Side-chain substitutions in a minibinder against a PsbP C-terminal domain-containing protein

The target was a PsbP C-terminal domain-containing protein from unclassified Elusimicrobiota, represented by a sequence that may cover only one domain: MLKLLLAFFLLSGCSYADDNAPGTAAESSSGRKTAESDPVKAKAAGKAGRNASAKHEPYNMDHFTCQVPAGWEAGRDKASEAKNKIYELELLGPRVENAPVMIYAAYYAKDNRDFKTYGEFIERNSKDAIGRTETPTRKYTPVKETAMNGIKALSFEREVKEFLHPESTSEESVRVREKFYVLPAKEGFFVLHYYSPASVFNKYLPVFKKLISTFTPL

Its modelled site spanned several strands, together with nearby loops and helices, and presented acidic, basic and nonpolar side chains. All structures and binding outcomes described here were computed, and none was measured.

The starting design, and the first running best, was a 92-residue minibinder with four helices: MERSSFETKRERFLIRLIRRLRDSNAPELLSSISSSDDESRESLFEEAYDEVFEEFEEIAEDDGFEFFDDGDDELESFFDAFFSRLVRQYLE

Predicted starting complex, target first:
């Protein structure tokens, strides 16, 4: 099953590297030529950051609809949805400080893999594992009752120091701010989640709020 | 300089993994290490390692783990670095 049961070496630090791995090929490619075509698209490809504007488009999931920011990359993992019964739309926005702005909208079915209740979701995400709401690297706001489009919801925020290269020894990091709305449903619950580098949290918050204002459980 | 499609997919994988781990038992295991004696600490590290590896493997299967060679030193090195970093985040 697992050839990697080297558990007790976790604190030994880096050691002997076997040089069996070949080097990664360089992937730089130059010379992207535009084909000659009648419609001259005046828009340069380098304007991706301006898609943070207020334009939103309809998006339909099986369990909810909403309007999503135009130009953000939408993603779903349908295999994971069927397996885990968590139906999540992931929206990838602009990069700032080498980290992306992201929005998630998800339905957690009653029989989802991870949480029996929305209270369990809130317990896991609104404080650390031993109940602390402030540490050197993490800060959480109190959970508040609120209304979202006339629907009862719970909200909280957190701020976390995130490593930019968690798979390496790099110490490069960014502070991230996150905002959650949790909406109980007849069966299961919904989560709306905003993730942003702290430096631009207020800049892209209106994009998240517009998605929230159009969010419709089905 | 634009990022490659490969780098974007790797970043999304890591973000999904971190989010998934926050919803697992790993945070509780990792947080318990700091309050444990030396004997219990080794057992908790092993249990946390196994929990994190199970989640890592599950996401890799779901996402079609395209950016590593199959089961080679690169995969082991990647996971060990990730786990070591994760432990530091919870013990700080």
């Amino acid at each position: 099953m697992l050839k990697l049961l080297l558990a007790f070496f976790l604190l030994s630090g880096c050691s002997y590297a076997d040089d069996n791995a070949p080097g990664t090929a360089a992937e730089s490619s130059s010379g992207r030529k535009t084909a000659e075509s009648d419609p001259v698209k005046a828009k340069a490809a380098g304007k991706a950051g301006r898609n943070a504007s207020a334009k939103h488009e309809p998006y339909n999931m099986d369990h909810f609809t909403c309007q999503v920011p135009a130009g953000w990359e939408a993603g779903r993992d349908k295999a994971s949805e069927a397996k885990n019964k968590i139906y999540e739309l992931e929206l990838l926005g602009p990069r700032v400080e080498n980290a992306p702005v992201m929005i998630y909208a998800a339905y957690y079915a009653k029989d989802n893999r991870d949480f029996k209740t929305y209270g369990e979701f809130i317990e896991r995400n609104s404080k650390d594992a031993i109940g602390r709401t402030e540490t050197p690297t993490r800060k959480y706001t109190p959970v508040k009752e609120t209304a979202m489009n006339g629907i009862k919801a719970l909200s909280f925020e957190r701020e976390v120091k995130e490593f930019l290269h968690p798979e390496s020894t790099s110490e490069e990091s960014v502070r991230v701010r996150e905002k959650f709305y949790v909406l109980p449903a007849k069966e299961g619950f919904f989560v709306l989640h905003y993730y942003s580098p702290a430096s631009v949290f207020n800049k892209y918050l209106p994009v998240f709020k517009k998605l929230i204002s159009t969010f419709t459980p089905l | 300089m634009e990022r490659s499609s490969f780098e974007t997919k790797r970043e999304r994988f890591l973000i999904r993994l971190i989010r998934r781990l926050r919803d697992s038992n790993a945070p509780e295991l990792l947080s318990s290490i700091s309050s444990s004696d030396d004997e219990s600490r080794e057992s908790l590290f092993e249990e946390a390692y196994d929990e994190v590896f199970e989640e890592f493997e599950e996401i890799a299967e779901d996402d079609g783990f395209e950016f590593f060679d199959d089961g080679d030193d690169e995969l082991e090195s990647f996971f060990d670095a990730f786990f070591s970093r994760l432990v530091r985040q919870y013990l700080e």

The first variant combined L14→M and R20→Y in helix 1 with F83→I in helix 4. L14 had rested against target P166, R20 lay near the like-charged target R113, and F83 had no consistent partner. Predicted affinity was far lower. The variant could not be placed reliably on the target, so no contact explained the loss.

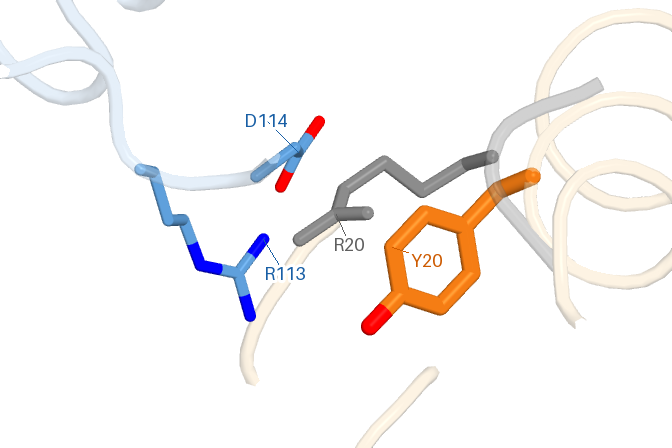
R20→Y laid onto the earlier pose near target R113 and D114, with the old side chain gray, the new one orange and target residues blue. In every panel, a dashed line is a polar contact in that particular model; only those that persist from model to model count as bonds in the text.

T8→I changed a helix 1 threonine that grazed target L92. The calculation was indifferent to it, and T8 was retained. Binder I18 met target P166 in a shifted pose, but the new isoleucine only brushed target E73, probably burying little surface.

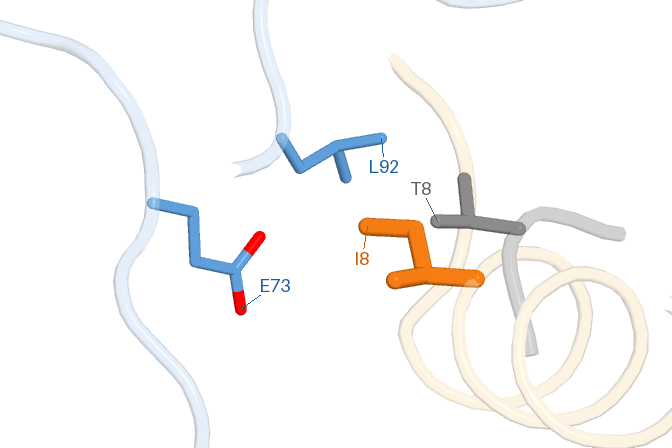
T8→I beside target E73 and L92.

In helix 3, Y49→F removed the hydroxyl from a residue with no regular target contact. Predicted binding was essentially unchanged, and the tyrosine stayed. F49 lay against target L2, while binder I15 parted from target M102, perhaps an even exchange of nonpolar contacts.

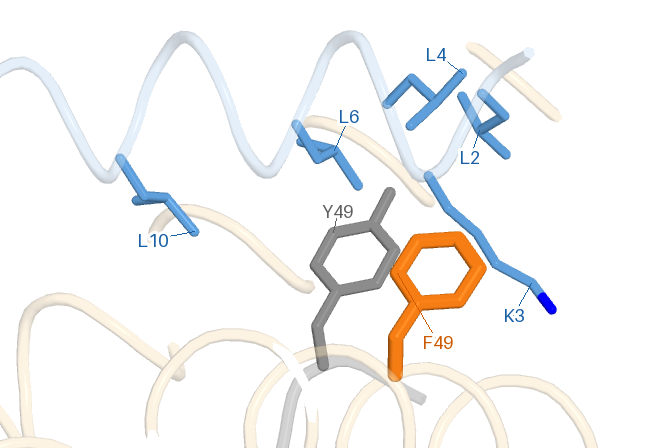
Y49→F near target L2, L4 and L6.

T8→K put a positive charge in place of the threonine at the edge of target L92. It was predicted to strengthen binding and became the running best. The lysine found no lasting partner. Instead the binder moved, bringing its I18 onto target P166 and breaking the salt bridge from its R16 to target E90. Since T8→I had gained the same I18 contact without benefit, the contacts did not explain the improvement.

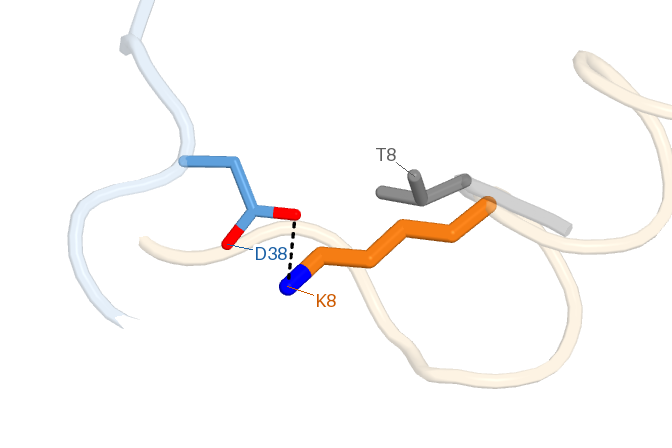
T8→K with target D38, the old binder laid onto the new pose.

R3→F, in the opening loop, was paired with D23→S in helix 1. R3 had pressed against the like-charged target R95, while D23 touched target F115 and the acidic D114 and hydrogen-bonded through its backbone to target R124. The pair was computed to be neutral and was set aside. Both new residues kept those contacts without the like charges, but any relief may have been offset as binder R12, I15 and R16 lost packing against target L92, M102 and D77, respectively.

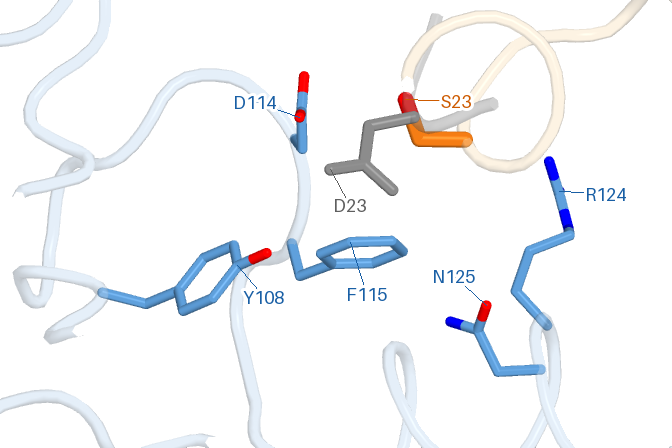
D23→S among target D114, F115 and R124.

Another variant joined D23→A, again beside target D114, to S31→Q in helix 2 and R85→K in helix 4. S31 had skimmed target A129 and I130; R85 lay on target F163, P166 and T169 and bonded to the backbone from S168 to S170. The calculation favored this combination, and all three substitutions were carried forward. A23 kept its contacts without the charge, and Q31 reached target D128 and A129, hydrogen-bonding to the latter's backbone. K85 stayed on target F163 and P166 and bonded to the backbone of H165, S168 and S170. Glutamine's longer reach plausibly helped, although no substitution was tested alone.

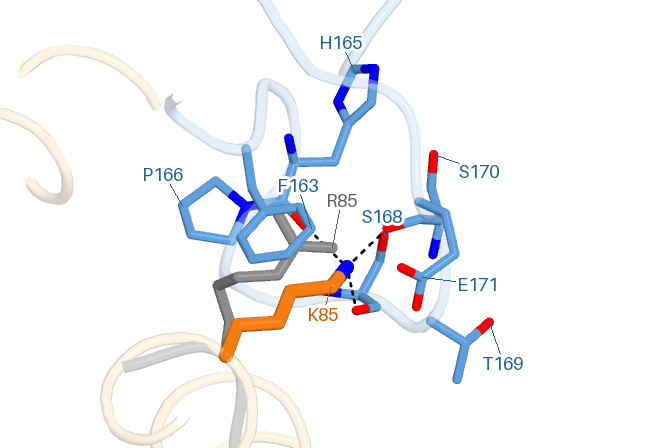
R85→K with target F163, H165, P166, S168 and S170, the old binder laid onto the new pose.

D69→Q and L91→I altered loop residues that made no persistent contact with the target. Predicted affinity stayed about level, and neither was adopted. Both positions remained unengaged, although binder D80 gained contact with target L6.

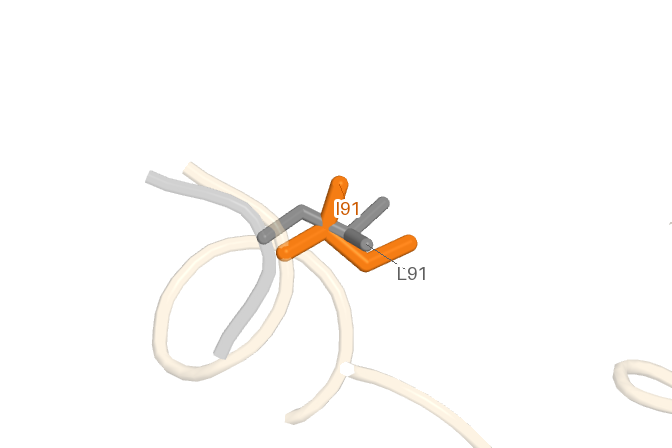
L91→I, the old binder laid onto the new pose, with no target residue close enough to draw.

R10→A in helix 1 came with E66→F in a loop and D72→E in helix 4. Only R10 had engaged the target, lying against E167 in a salt bridge. The set was predicted to weaken binding and was dropped. None of the new residues held a target contact, making the lost charge pair the likeliest cause, though it was not isolated.

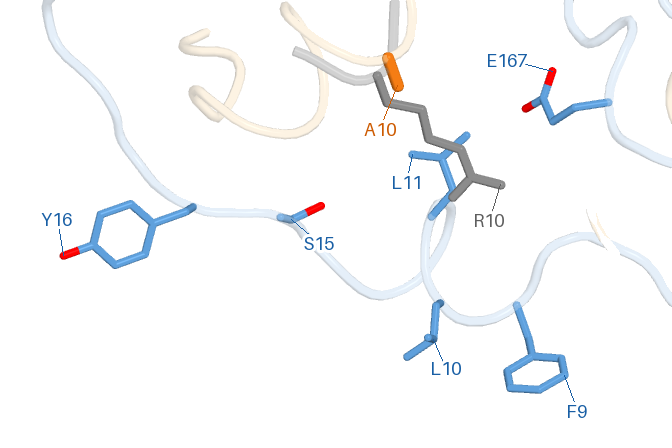
R10→A near target E167, S15 and Y16.

E28→R reversed a charge in helix 2, where the glutamate had lightly touched target A129. With no appreciable change in predicted binding, the running best stood. The arginine sat near target R124, a like-charge pairing that apparently cost little.

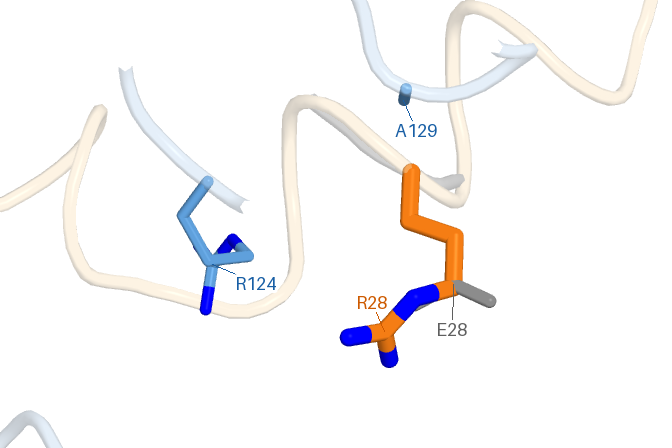
E28→R with target R124 and A129, the old binder laid onto the new pose.

L14→F enlarged a helix 1 residue lying against target P166 and E167, while V52→A trimmed a helix 3 residue without a target partner. Together they were predicted to stabilize the complex, giving a new running best. F14 rested on target E167. In the adjusted pose, binder R12 bonded to the backbone of target E73, and binder E28 and E42 met target A129 and L6, although some packing at target R113 and D114 was lost. Either the ring or the smaller residue in helix 3 could have reseated the binder.

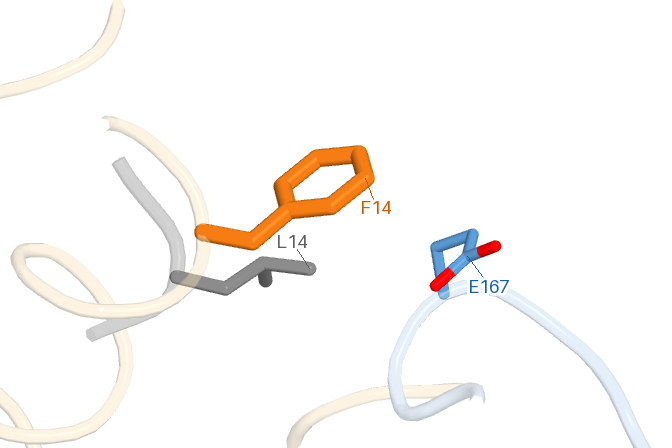
L14→F against target E167, the old binder laid onto the new pose.

D50→E in helix 3 was combined with Y90→Q in helix 4 and the terminal E92→Q. Y90 had lain against target R138, whereas D50 only grazed target L2, and E92 target R132 and T135 to T137. The result was computed to be strongly unfavorable and was discarded. Q92 gained hydrogen bonds to target Y16 and R138, but E50 had no partner, Q90 scarcely reached R138, and binder Q31 lost its bond to target A129. Aromatic rings stack well against arginine, so losing the tyrosine may have mattered most.

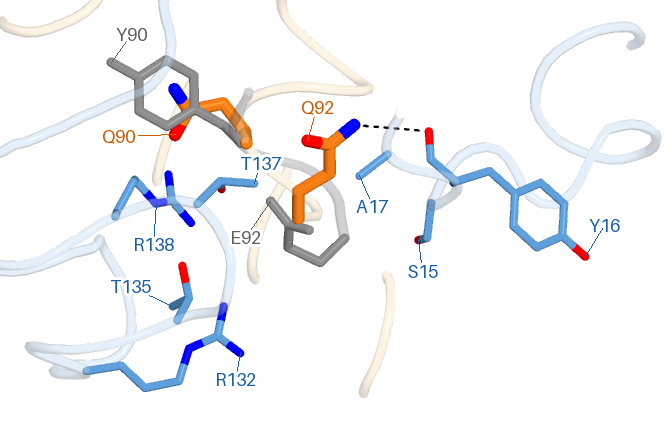
E92→Q and Y90→Q near target Y16, T137 and R138.

R16→K and R22→H in helix 1 were made with E76→R in helix 4. The arginines had formed salt bridges with target D77 and E162, respectively, and E76 touched target M1. Predicted affinity was much lower, and the set was rejected. K16 preserved its bridge and bonded to target S80, but H22 lost target E162 and R76 left M1. Histidine, shorter and mostly uncharged, was probably a poor replacement for arginine, though the other changes may have contributed.

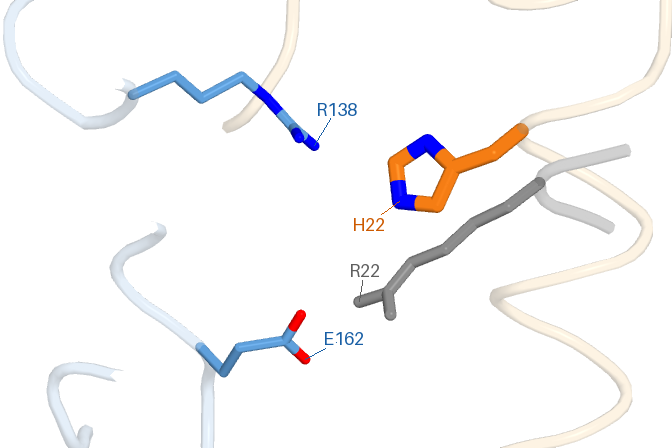
R22→H beside target R138 and E162.

L30→I changed the branching of a helix 2 residue that had no stable target contact. The calculation disfavored it, so leucine remained. I30 was equally unengaged, but the pose moved and binder F82, R88 and Q89 lost contacts with target E167, F163 and T137, respectively. A β-branched side chain suits helices less well and may have disturbed the binder's own packing.

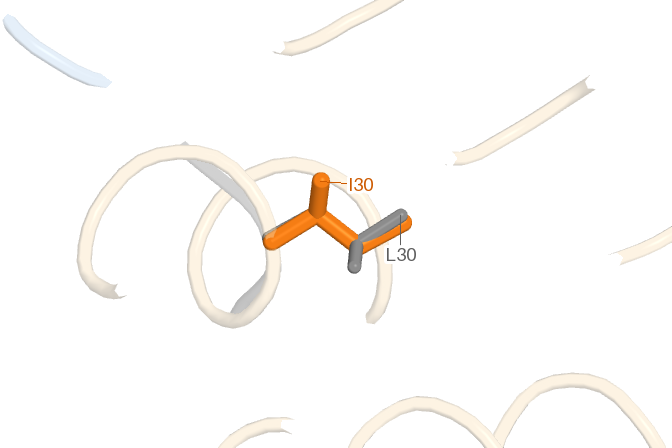
L30→I, with no target residue close enough to draw.

R3→F and E76→R, at the positions touching target R95 and M1, were next combined with Q89→L in helix 4. Q89 had rested on target F163, bonding through its side chain to the backbone of target K161 and through its own backbone to target T137 and R138. This variant was predicted to destabilize the complex greatly and was not kept. F3 stayed on target R95 and L89 on F163, but the bonds to K161 and R138 disappeared, as did the M1 contact. Leucine's inability to form side-chain hydrogen bonds was one possible cause.

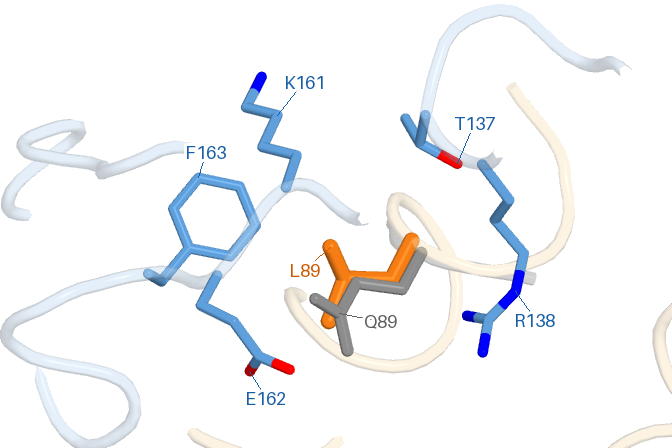
Q89→L among target T137, R138, K161 and F163.

R12→Q and R19→H replaced helix 1 arginines that formed salt bridges with target E90 and E88 and leaned on target L92 and Y104. Binding was predicted to weaken sharply, and both arginines were retained. Q12 and H19 kept the packing and hydrogen-bonded to target E73 and E88, but the bridges were gone. These acidic strands appeared to need positive charge from at least one of the positions.

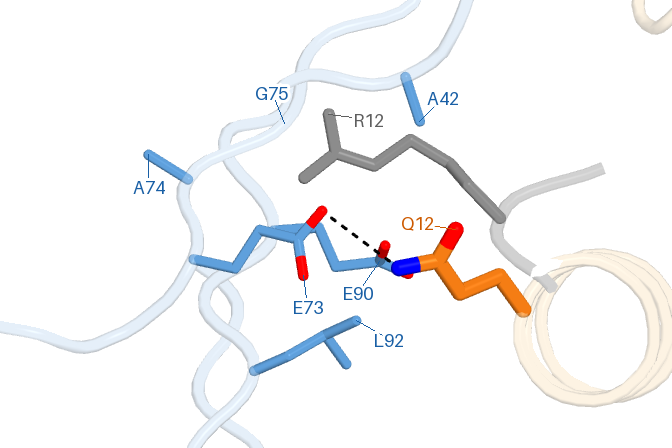
R12→Q near target E73, E90 and L92.

R22→H, Q89→L and Y90→Q together changed the partners of target E162, K161 and R138. The calculation heavily disfavored the combination, leaving the running best in place. H22 formed no salt bridge, L89 touched target K161 without bonding to it, and Q90 held target R138 only through its own backbone. Each loss may have contributed.

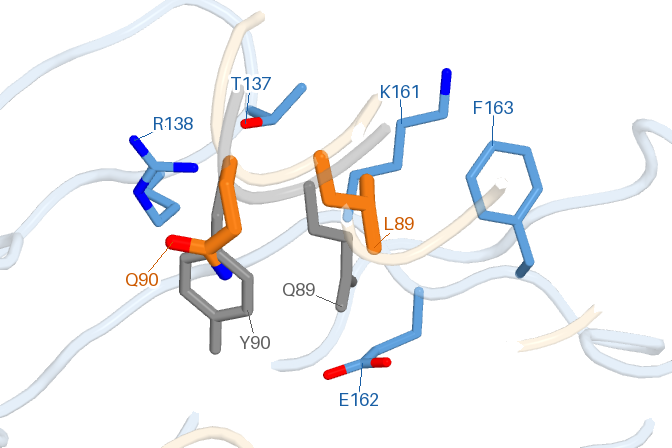
Q89→L and Y90→Q beside target T137, R138, K161 and F163.

Q89→L was also made alone, removing the amide that bonded to target K161 beside F163. Predicted affinity was far lower, and the glutamine stayed. L89 kept only its backbone bond to target R138, and the shifted binder lost contacts with target E73, M102 and A129. This substitution was thus sufficient for a large predicted loss. The K161 bond was absent from every L89 variant, suggesting that it helped anchor helix 4.

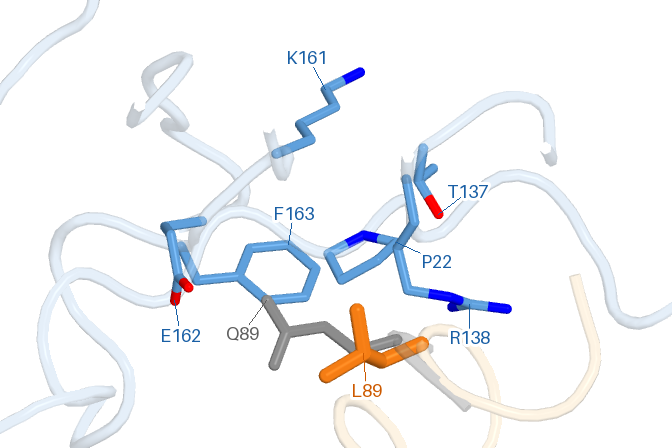
Q89→L alone, with target T137, R138, K161 and F163.

The overall best design carried T8→K, L14→F, D23→A, S31→Q, V52→A and R85→K. Its interface was modelled with confidence, and its predicted affinity was far higher than that of the starting design. Its sequence was: MERSSFEKKRERFFIRLIRRLRASNAPELLQSISSSDDESRESLFEEAYDEAFEEFEEIAEDDGFEFFDDGDDELESFFDAFFSKLVRQYLE

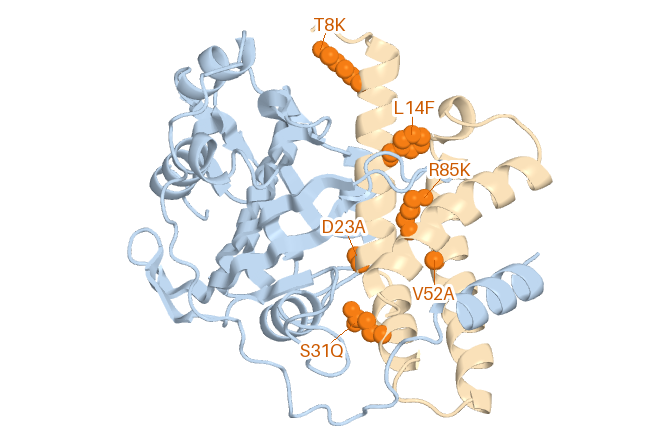
The final complex, with the target pale blue, the binder pale orange and side chains differing from the start as orange spheres.

Overall, the predictions favored a basic helix 1, with binder R12, R16, R19 and R22 facing target E90, D77, E88 and E162, and nonpolar F14, I15 and I18 against target E167, M102 and P166. In helix 4 they favored a hydrogen-bonding glutamine at position 89 and, less certainly, an aromatic residue at 90. A small uncharged residue at 23, glutamine at 31 and lysine at 85 were supported only as a group, as was F14 with A52; lysine at 8 was favored alone, for no evident reason. Helix 3 supplied largely untested contacts, setting acidic E55, E58 and D62 near target K83 and R113, and aromatic F45 and Y49 against the target's N-terminal helix. The predictions argued against leucine at 89, isoleucine at 30, and combinations that removed salt-bridging arginines, including R10, from helix 1.